Variants of a minibinder against a FERM domain-containing protein

The target is a FERM domain-containing protein from Bacillota.

Target sequence: MKVYEMSFRDMDQKMVEIHGMKMVKLLEKMGLKLDNLYGALMYGYIDHNAGFIFEIVALETKKRNIEYRIVPIGVSCKIPRFDVQEMDIQILDNVNVELFQDKIDMVEKATEVSKELEELRLYKELDPSRHLEYPDDIMVYFLDEGKDVEACWVRLEGIQDGKMYGTVLTALHQNFGVKEKDTIYFGMTEMEDHKLACVWVKEDE

Starting binder sequence: MSLEEEIYERFKKGPYWRFFVDSPEEYYEDQLRLLESFRKRGIKDIPYENEKYEIVLGEDGQIILRPKNER

Predicted structure:
Amino acid sequence: MKVYEMSFRDMDQKMVEIHGMKMVKLLEKMGLKLDNLYGALMYGYIDHNAGFIFEIVALETKKRNIEYRIVPIGVSCKIPRFDVQEMDIQILDNVNVELFQDKIDMVEKATEVSKELEELRLYKELDPSRHLEYPDDIMVYFLDEGKDVEACWVRLEGIQDGKMYGTVLTALHQNFGVKEKDTIYFGMTEMEDHKLACVWVKEDE
Amino acid sequence: MSLEEEIYERFKKGPYWRFFVDSPEEYYEDQLRLLESFRKRGIKDIPYENEKYEIVLGEDGQIILRPKNER
């Protein structure tokens, strides 16, 4: 199964492996050149600001049998999902994670988010609006009477009083009274084609 | 020779540390952290073996995990 076919949830907090020539070439471009290099054993996770990331915990080599060359605990080697979208990935259900638990704990502590944001990550109805590489980034449509509809990426920060809120990541072309880095509150609505969209509506005075 | 000393002597001979850090001493310090992590989990020395895998010291001072059940 290709990485681009996976939900981020299928890979989040999972040990995974990618191997083969495409992965070997990527690792070599990163400067990781080893005899018989075959792939990487990694831990998948969400970084709120950097998107979906794979932390390399071991480099795979194969002469006759696969061996895992463990990455030292203080060394961090990261691959954004973007770089491996076209590669085949395997989710590992039976890997003994205890050997990598301290690395996993470091990653989880460094990427901790609020309980509200953790719950929003589980909300599958947001998925059509999510950025493929940045699971916390939502495409939000801006509606103001008399203006053309515009959309931009909004980094989801939480939910309050039944409304989602987040940080506007780019400037809009028209004057909605909203600028880059503003916090906005938005909701979901069903559009005429019966698809759910995330929408900000300018309030009438 | 202690495991720590053996690791230090081996990785000085090869280029493996250059892929991760600017000096062999920095890489060695990170390997010591990995050994401490193993020792907390009952892996007191290398080579280590159980029914699922073995852990050995590689030529360049790498710590290598070898699964026993490949199929």

All structures and outcomes here are computed predictions, and none has been tested by experiment.

Q: The starting binder is our first template. Its loop residue Glu70 rests against target Asn65 and hydrogen bonds to it. What does the mutation Glu70Gln do?

A: Predicted affinity holds about level, and the template stays. Gln70 only grazes target Asn65 and Ile66, which suggests that the lost hydrogen bond contributes little.

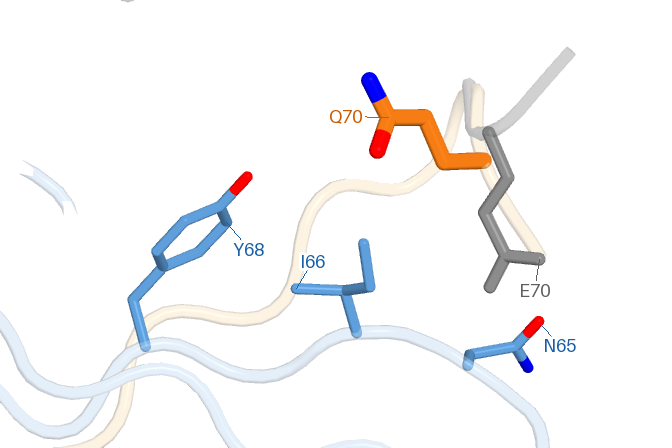
Glu70Gln, with the old side chain in gray, the new one in orange, and target Asn65, Ile66 and Tyr68 in blue. The close-ups each come from a single predicted structure, whose polar contacts are dashed; some don't hold up in repeat predictions, and the text doesn't count them.

Q: Asp30, in the binder's third helix, lies against the target loop at Pro72, Gly74 and Val75. How does Asp30Ala fare?

A: This variant is predicted to bind better and becomes the template. Ala30 still touches Pro72 and Gly74, and binder Tyr16, Phe20 and Val21 gain contacts with target Leu32, Leu59 and Val75, respectively. A methyl group probably suits this nonpolar loop better than a carboxylate, which is costly to shield from water.

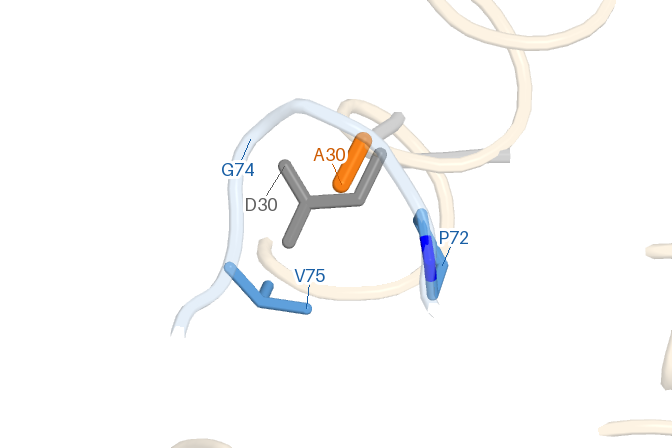
Asp30Ala beside target Pro72, Gly74 and Val75.

Q: One turn along that helix, Leu34 meets target Ile70, Pro72 and Ile73. What happens with Leu34Phe?

A: Predicted affinity falls sharply, so leucine stays. Phe34 reaches Ile70 and Ile73 but loses Pro72. Both side chains are hydrophobic, so the likely trouble is the size and shape of the flat ring.

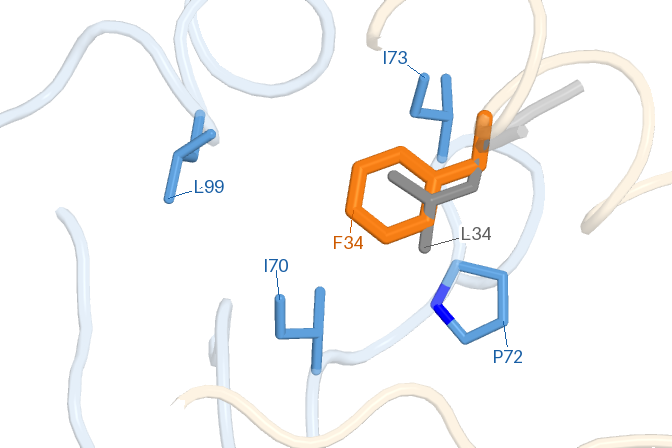
Leu34Phe among target Ile70, Pro72, Ile73 and Leu99.

Q: Arg66, on the binder's third strand, lies along target Glu67 and forms a salt bridge with it. What should we expect from Arg66Asn?

A: The variant is predicted to bind worse and is set aside. Short, neutral Asn66 hardly reaches Glu67, and the missing charge pair plausibly accounts for the decline.

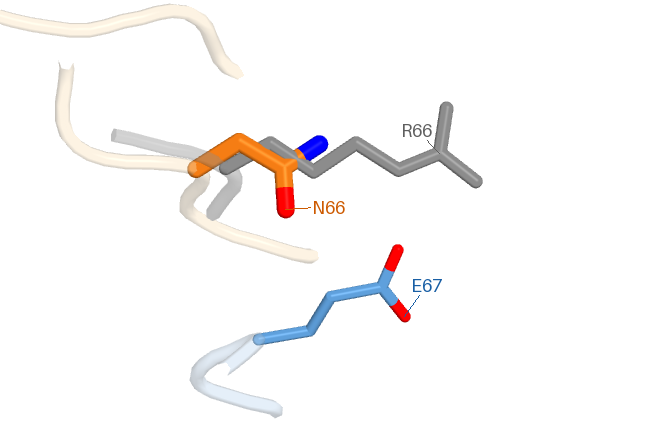
Arg66Asn next to target Glu67.

Q: Arg41, in the binder's third helix, touches target Glu98, hydrogen bonds to its backbone and makes a salt bridge with target Asp102. What follows from Arg41Glu?

A: A large fall in predicted affinity, so arginine remains. Glu41 makes neither bond and only brushes Glu98. Its negative charge is probably repelled by the two target acids.

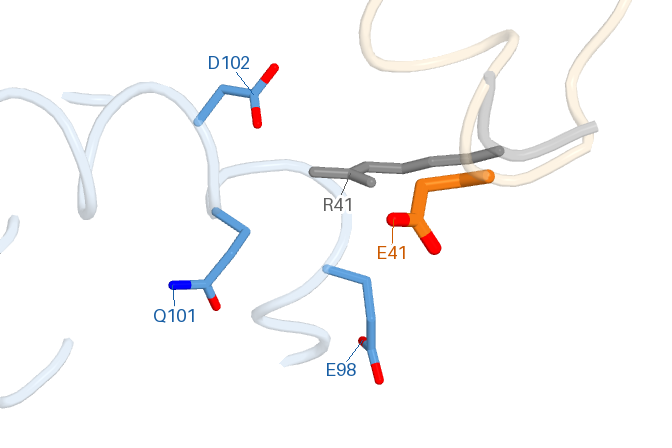
Arg41Glu with target Glu98, Gln101 and Asp102.

Q: Ser37, in the same binder helix, hydrogen bonds to target Asp102. How does Ser37Thr compare?

A: It is predicted to bind far worse, and we keep serine. Thr37 retains the hydrogen bond and presses against target Ile73 and Asp102, while binder Leu34 loses target Pro72. These contacts hardly explain so large a drop. Threonine branches at its beta carbon, which may crowd the site or strain the helix.

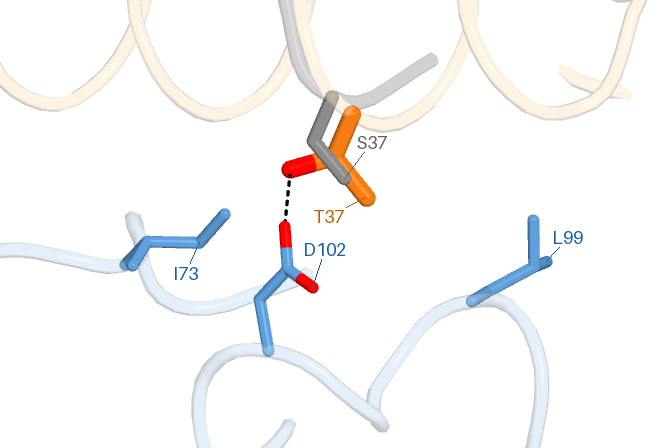
Ser37Thr near target Ile73, Leu99 and Asp102.

Q: Return to binder Arg41, with its bonds to the target's Glu98 backbone and Asp102 side chain. What about Arg41Asn?

A: Predicted affinity falls, and the template is unchanged. Asn41 keeps the contact and hydrogen bond with Glu98 but cannot form the salt bridge, and binder Lys40 pairs with Asp102 instead. Neutral asparagine costs less than glutamate, which suggests that this position prefers a positive charge.

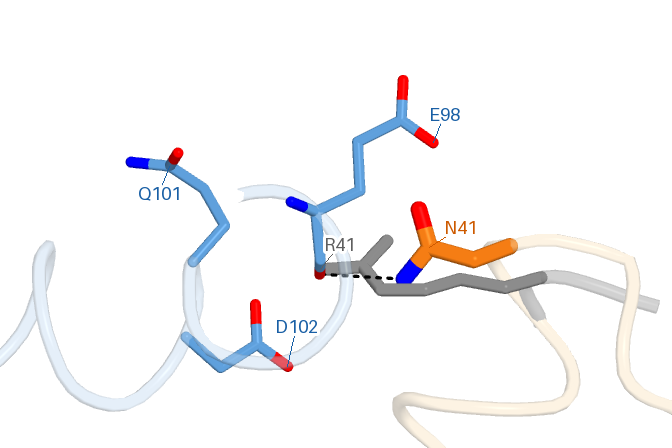
Arg41Asn alongside target Glu98, Gln101 and Asp102.

Q: Ile63, on the binder's third strand, shares a backbone hydrogen bond with target Ile70. What does Ile63Asn do?

A: Predicted affinity falls steeply, and isoleucine is retained. The variant cannot be placed reliably on the target, so its contacts are unknown. Asparagine could offer the same backbone bond, but it is polar and less suited to strands, so it may unsettle the structure that presents that backbone.

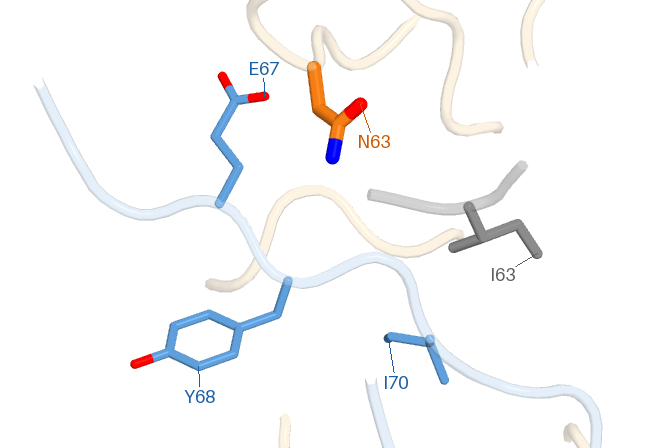
The Ile63Asn variant superimposed on the template's pose, with target Glu67, Tyr68 and Ile70.

Q: Val21 sits in a binder loop and leans on target Val75. How does Val21Ala turn out?

A: Predicted affinity rises, and the mutation joins Asp30Ala in the template. Ala21 itself scarcely meets Val75, but binder Glu26 now does, and both binder Arg33 and the backbone of Ala30 gain hydrogen bonds to the backbone of target Ile73. The smaller residue may let the third helix settle against the target loop.

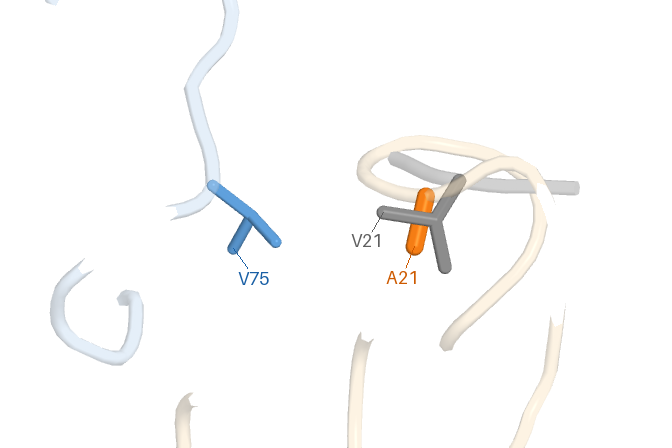
Val21Ala beside target Val75.

Q: Gln31, in the binder's third helix, rests on target Pro72. What comes of Gln31Ser?

A: The variant is predicted to bind about as well, and the template keeps glutamine. Ser31 has only a glancing contact with Pro72, while binder Ser37 gains packing against target Asp102. The long side chain appears dispensable here.

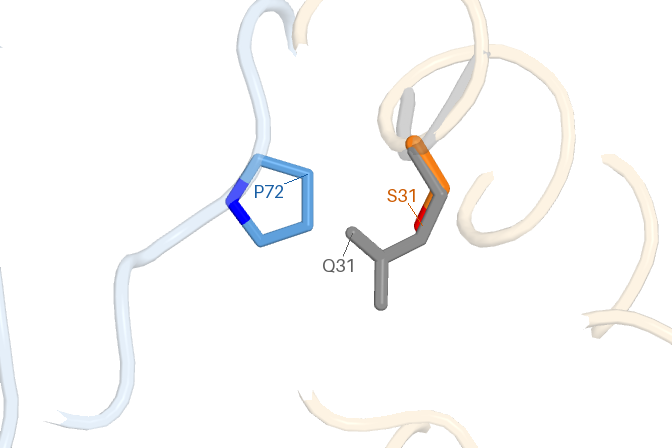
Gln31Ser next to target Pro72.

Q: Binder Ala30 now touches target Pro72 and Val75 and shares a backbone hydrogen bond with target Ile73. Where does Ala30Thr take us?

A: Predicted affinity falls a long way, so alanine stays. Thr30 contacts target Pro72, Gly74 and Val75, but the backbone bond is gone, and binder Phe19 loses target Met30 and Cys77. A branch so near the main chain may hold the helix off the loop.

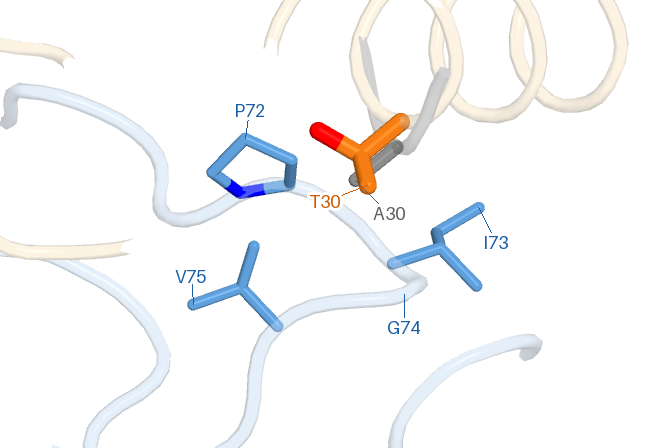
Ala30Thr with target Pro72, Ile73, Gly74 and Val75.

Q: From that same alanine, nestled against the target loop and bonded to its Ile73 backbone, what does Ala30Tyr give?

A: This variant is predicted to bind worse and is not kept. Tyr30 spreads over target Pro72 through Val75, yet it too lacks the backbone bond. Tyrosine costs less than threonine, so size alone cannot be the explanation, and bulk close to the backbone may matter more.

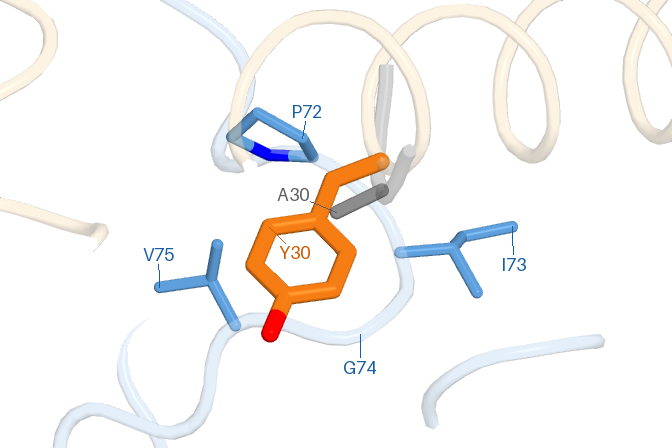
Ala30Tyr against target Pro72, Ile73, Gly74 and Val75.

Q: Binder Arg41 still links the third helix to target Glu98 and Asp102. What is the effect of Arg41Pro?

A: The variant is predicted to bind much worse, leaving the template as it is. Pro41 has no lasting contact with the target, and binder Arg33 and Ser37 lose their hydrogen bonds to target Ile73 and Asp102. Besides removing the charge, proline lacks a backbone amide hydrogen and probably distorts the helix.

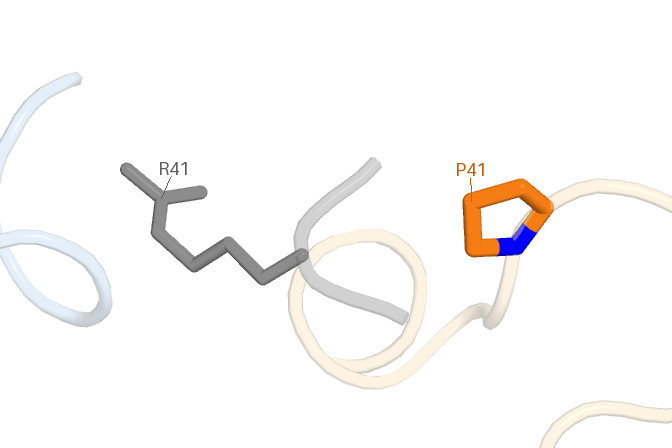
Arg41Pro, with the template binder superimposed on the variant's pose and no target residue near enough to draw.

Q: Phe19, in the binder's second helix, covers target Met30, Gly31, Leu32 and Cys77. How does Phe19Leu do?

A: Predicted affinity falls, and phenylalanine stays. Leu19 touches only target Leu32 and Leu34, and the backbone bond from binder Ala30 to target Ile73 disappears. The broad aromatic ring seems to span this patch better than leucine can.

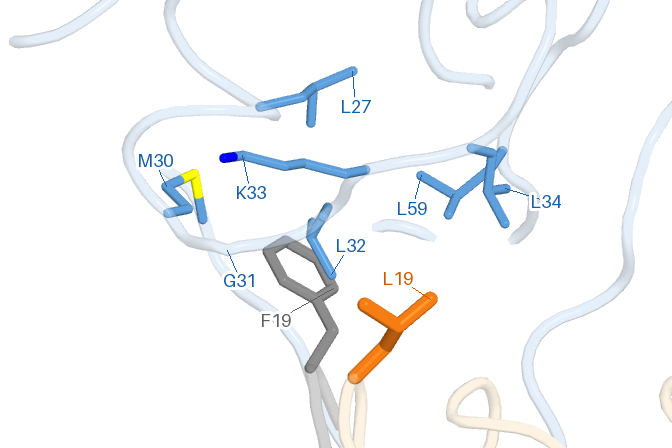
Phe19Leu amid target Leu27, Met30, Gly31, Leu32, Lys33, Leu34 and Leu59.

Q: Phe11, in the binder's first helix, makes no consistent contact with the target. What happens with Phe11Ile?

A: The variant is predicted to bind better, and it becomes the template. Ile11 has no regular target contact either. Elsewhere, binder Ala30 and Gln62 pick up target Gly74 and Arg69, while binder Arg33 loses its hydrogen bond to target Ile73. The contacts give no clear explanation, though altered packing within the binder is a possibility.

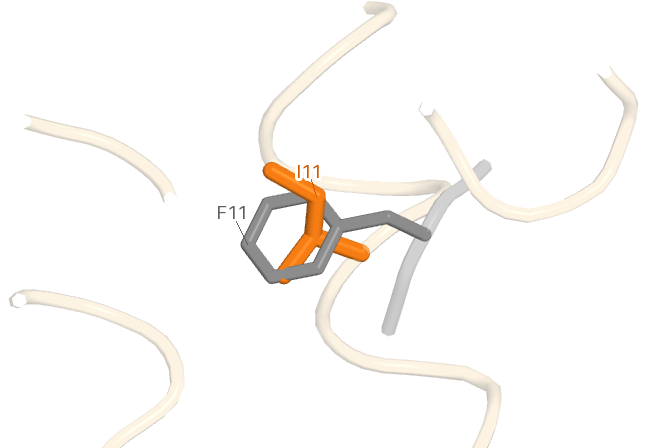
Phe11Ile, with no target residue close enough to show.

Q: Ile43, in a binder loop, just brushes target Leu99. What does Ile43Val change?

A: Predicted affinity is essentially unchanged, so the template keeps isoleucine. Val43 touches Leu99 just as lightly, and binder Phe38 adds a contact with target Ile70. One carbon fewer probably matters little at this edge of the interface.

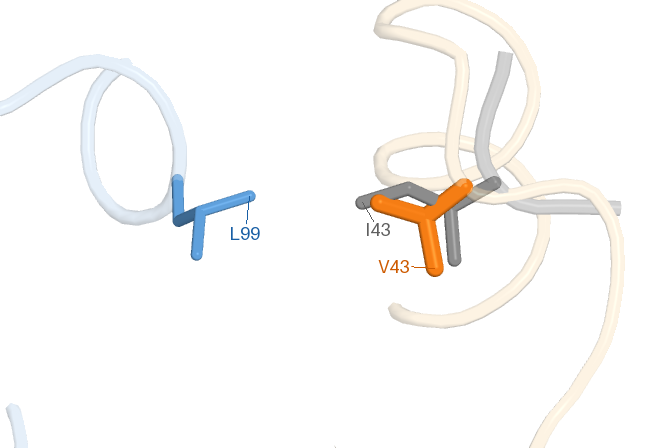
Ile43Val near target Leu99.

The best design overall carries Phe11Ile, Val21Ala and Asp30Ala. It is predicted to bind far better than the starting binder, and its interface is modelled with confidence.

Final binder sequence: MSLEEEIYERIKKGPYWRFFADSPEEYYEAQLRLLESFRKRGIKDIPYENEKYEIVLGEDGQIILRPKNER

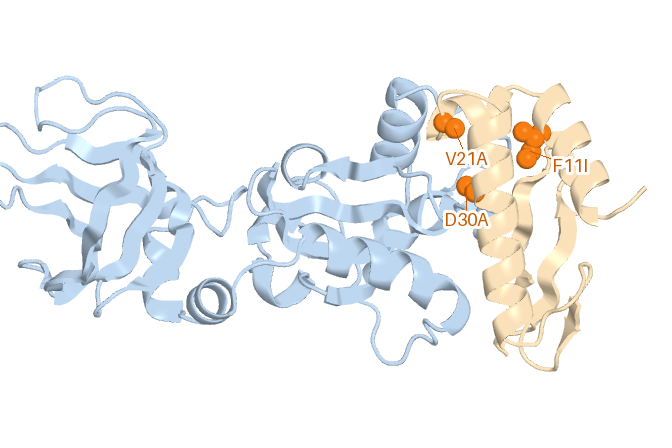
The final complex, with the target in pale blue, the binder in pale orange and the side chains that differ from the start as orange spheres.

So what does this target want? The predictions favor aromatic side chains at binder positions 16, 19 and 20, covering the nonpolar surface around target Leu32, Leu59 and Cys77, although only Phe19 is tested directly. They also favor a strand paired through binder Ile63 and Leu65 with the backbone of target Ile70 and Tyr68, with a hydrophobic strand former at binder position 63 and arginine at 66 facing target Glu67.

Along the binder's third helix, the preferred residues are a small alanine at 30 against the target loop, leucine at 34, serine at 37 and a positively charged arginine at 41 for target Glu98 and Asp102. Alanine at binder position 21 and isoleucine at 11 seem to help indirectly, while positions 31, 43 and 70 tolerate the mutations tried. The predictions argue against charge or bulk at binder position 30, beta branching at 30 or 37, phenylalanine at 34, leucine at 19, asparagine at 63, and giving up the positive charge at 66 or 41, above all for an acid or a proline at 41.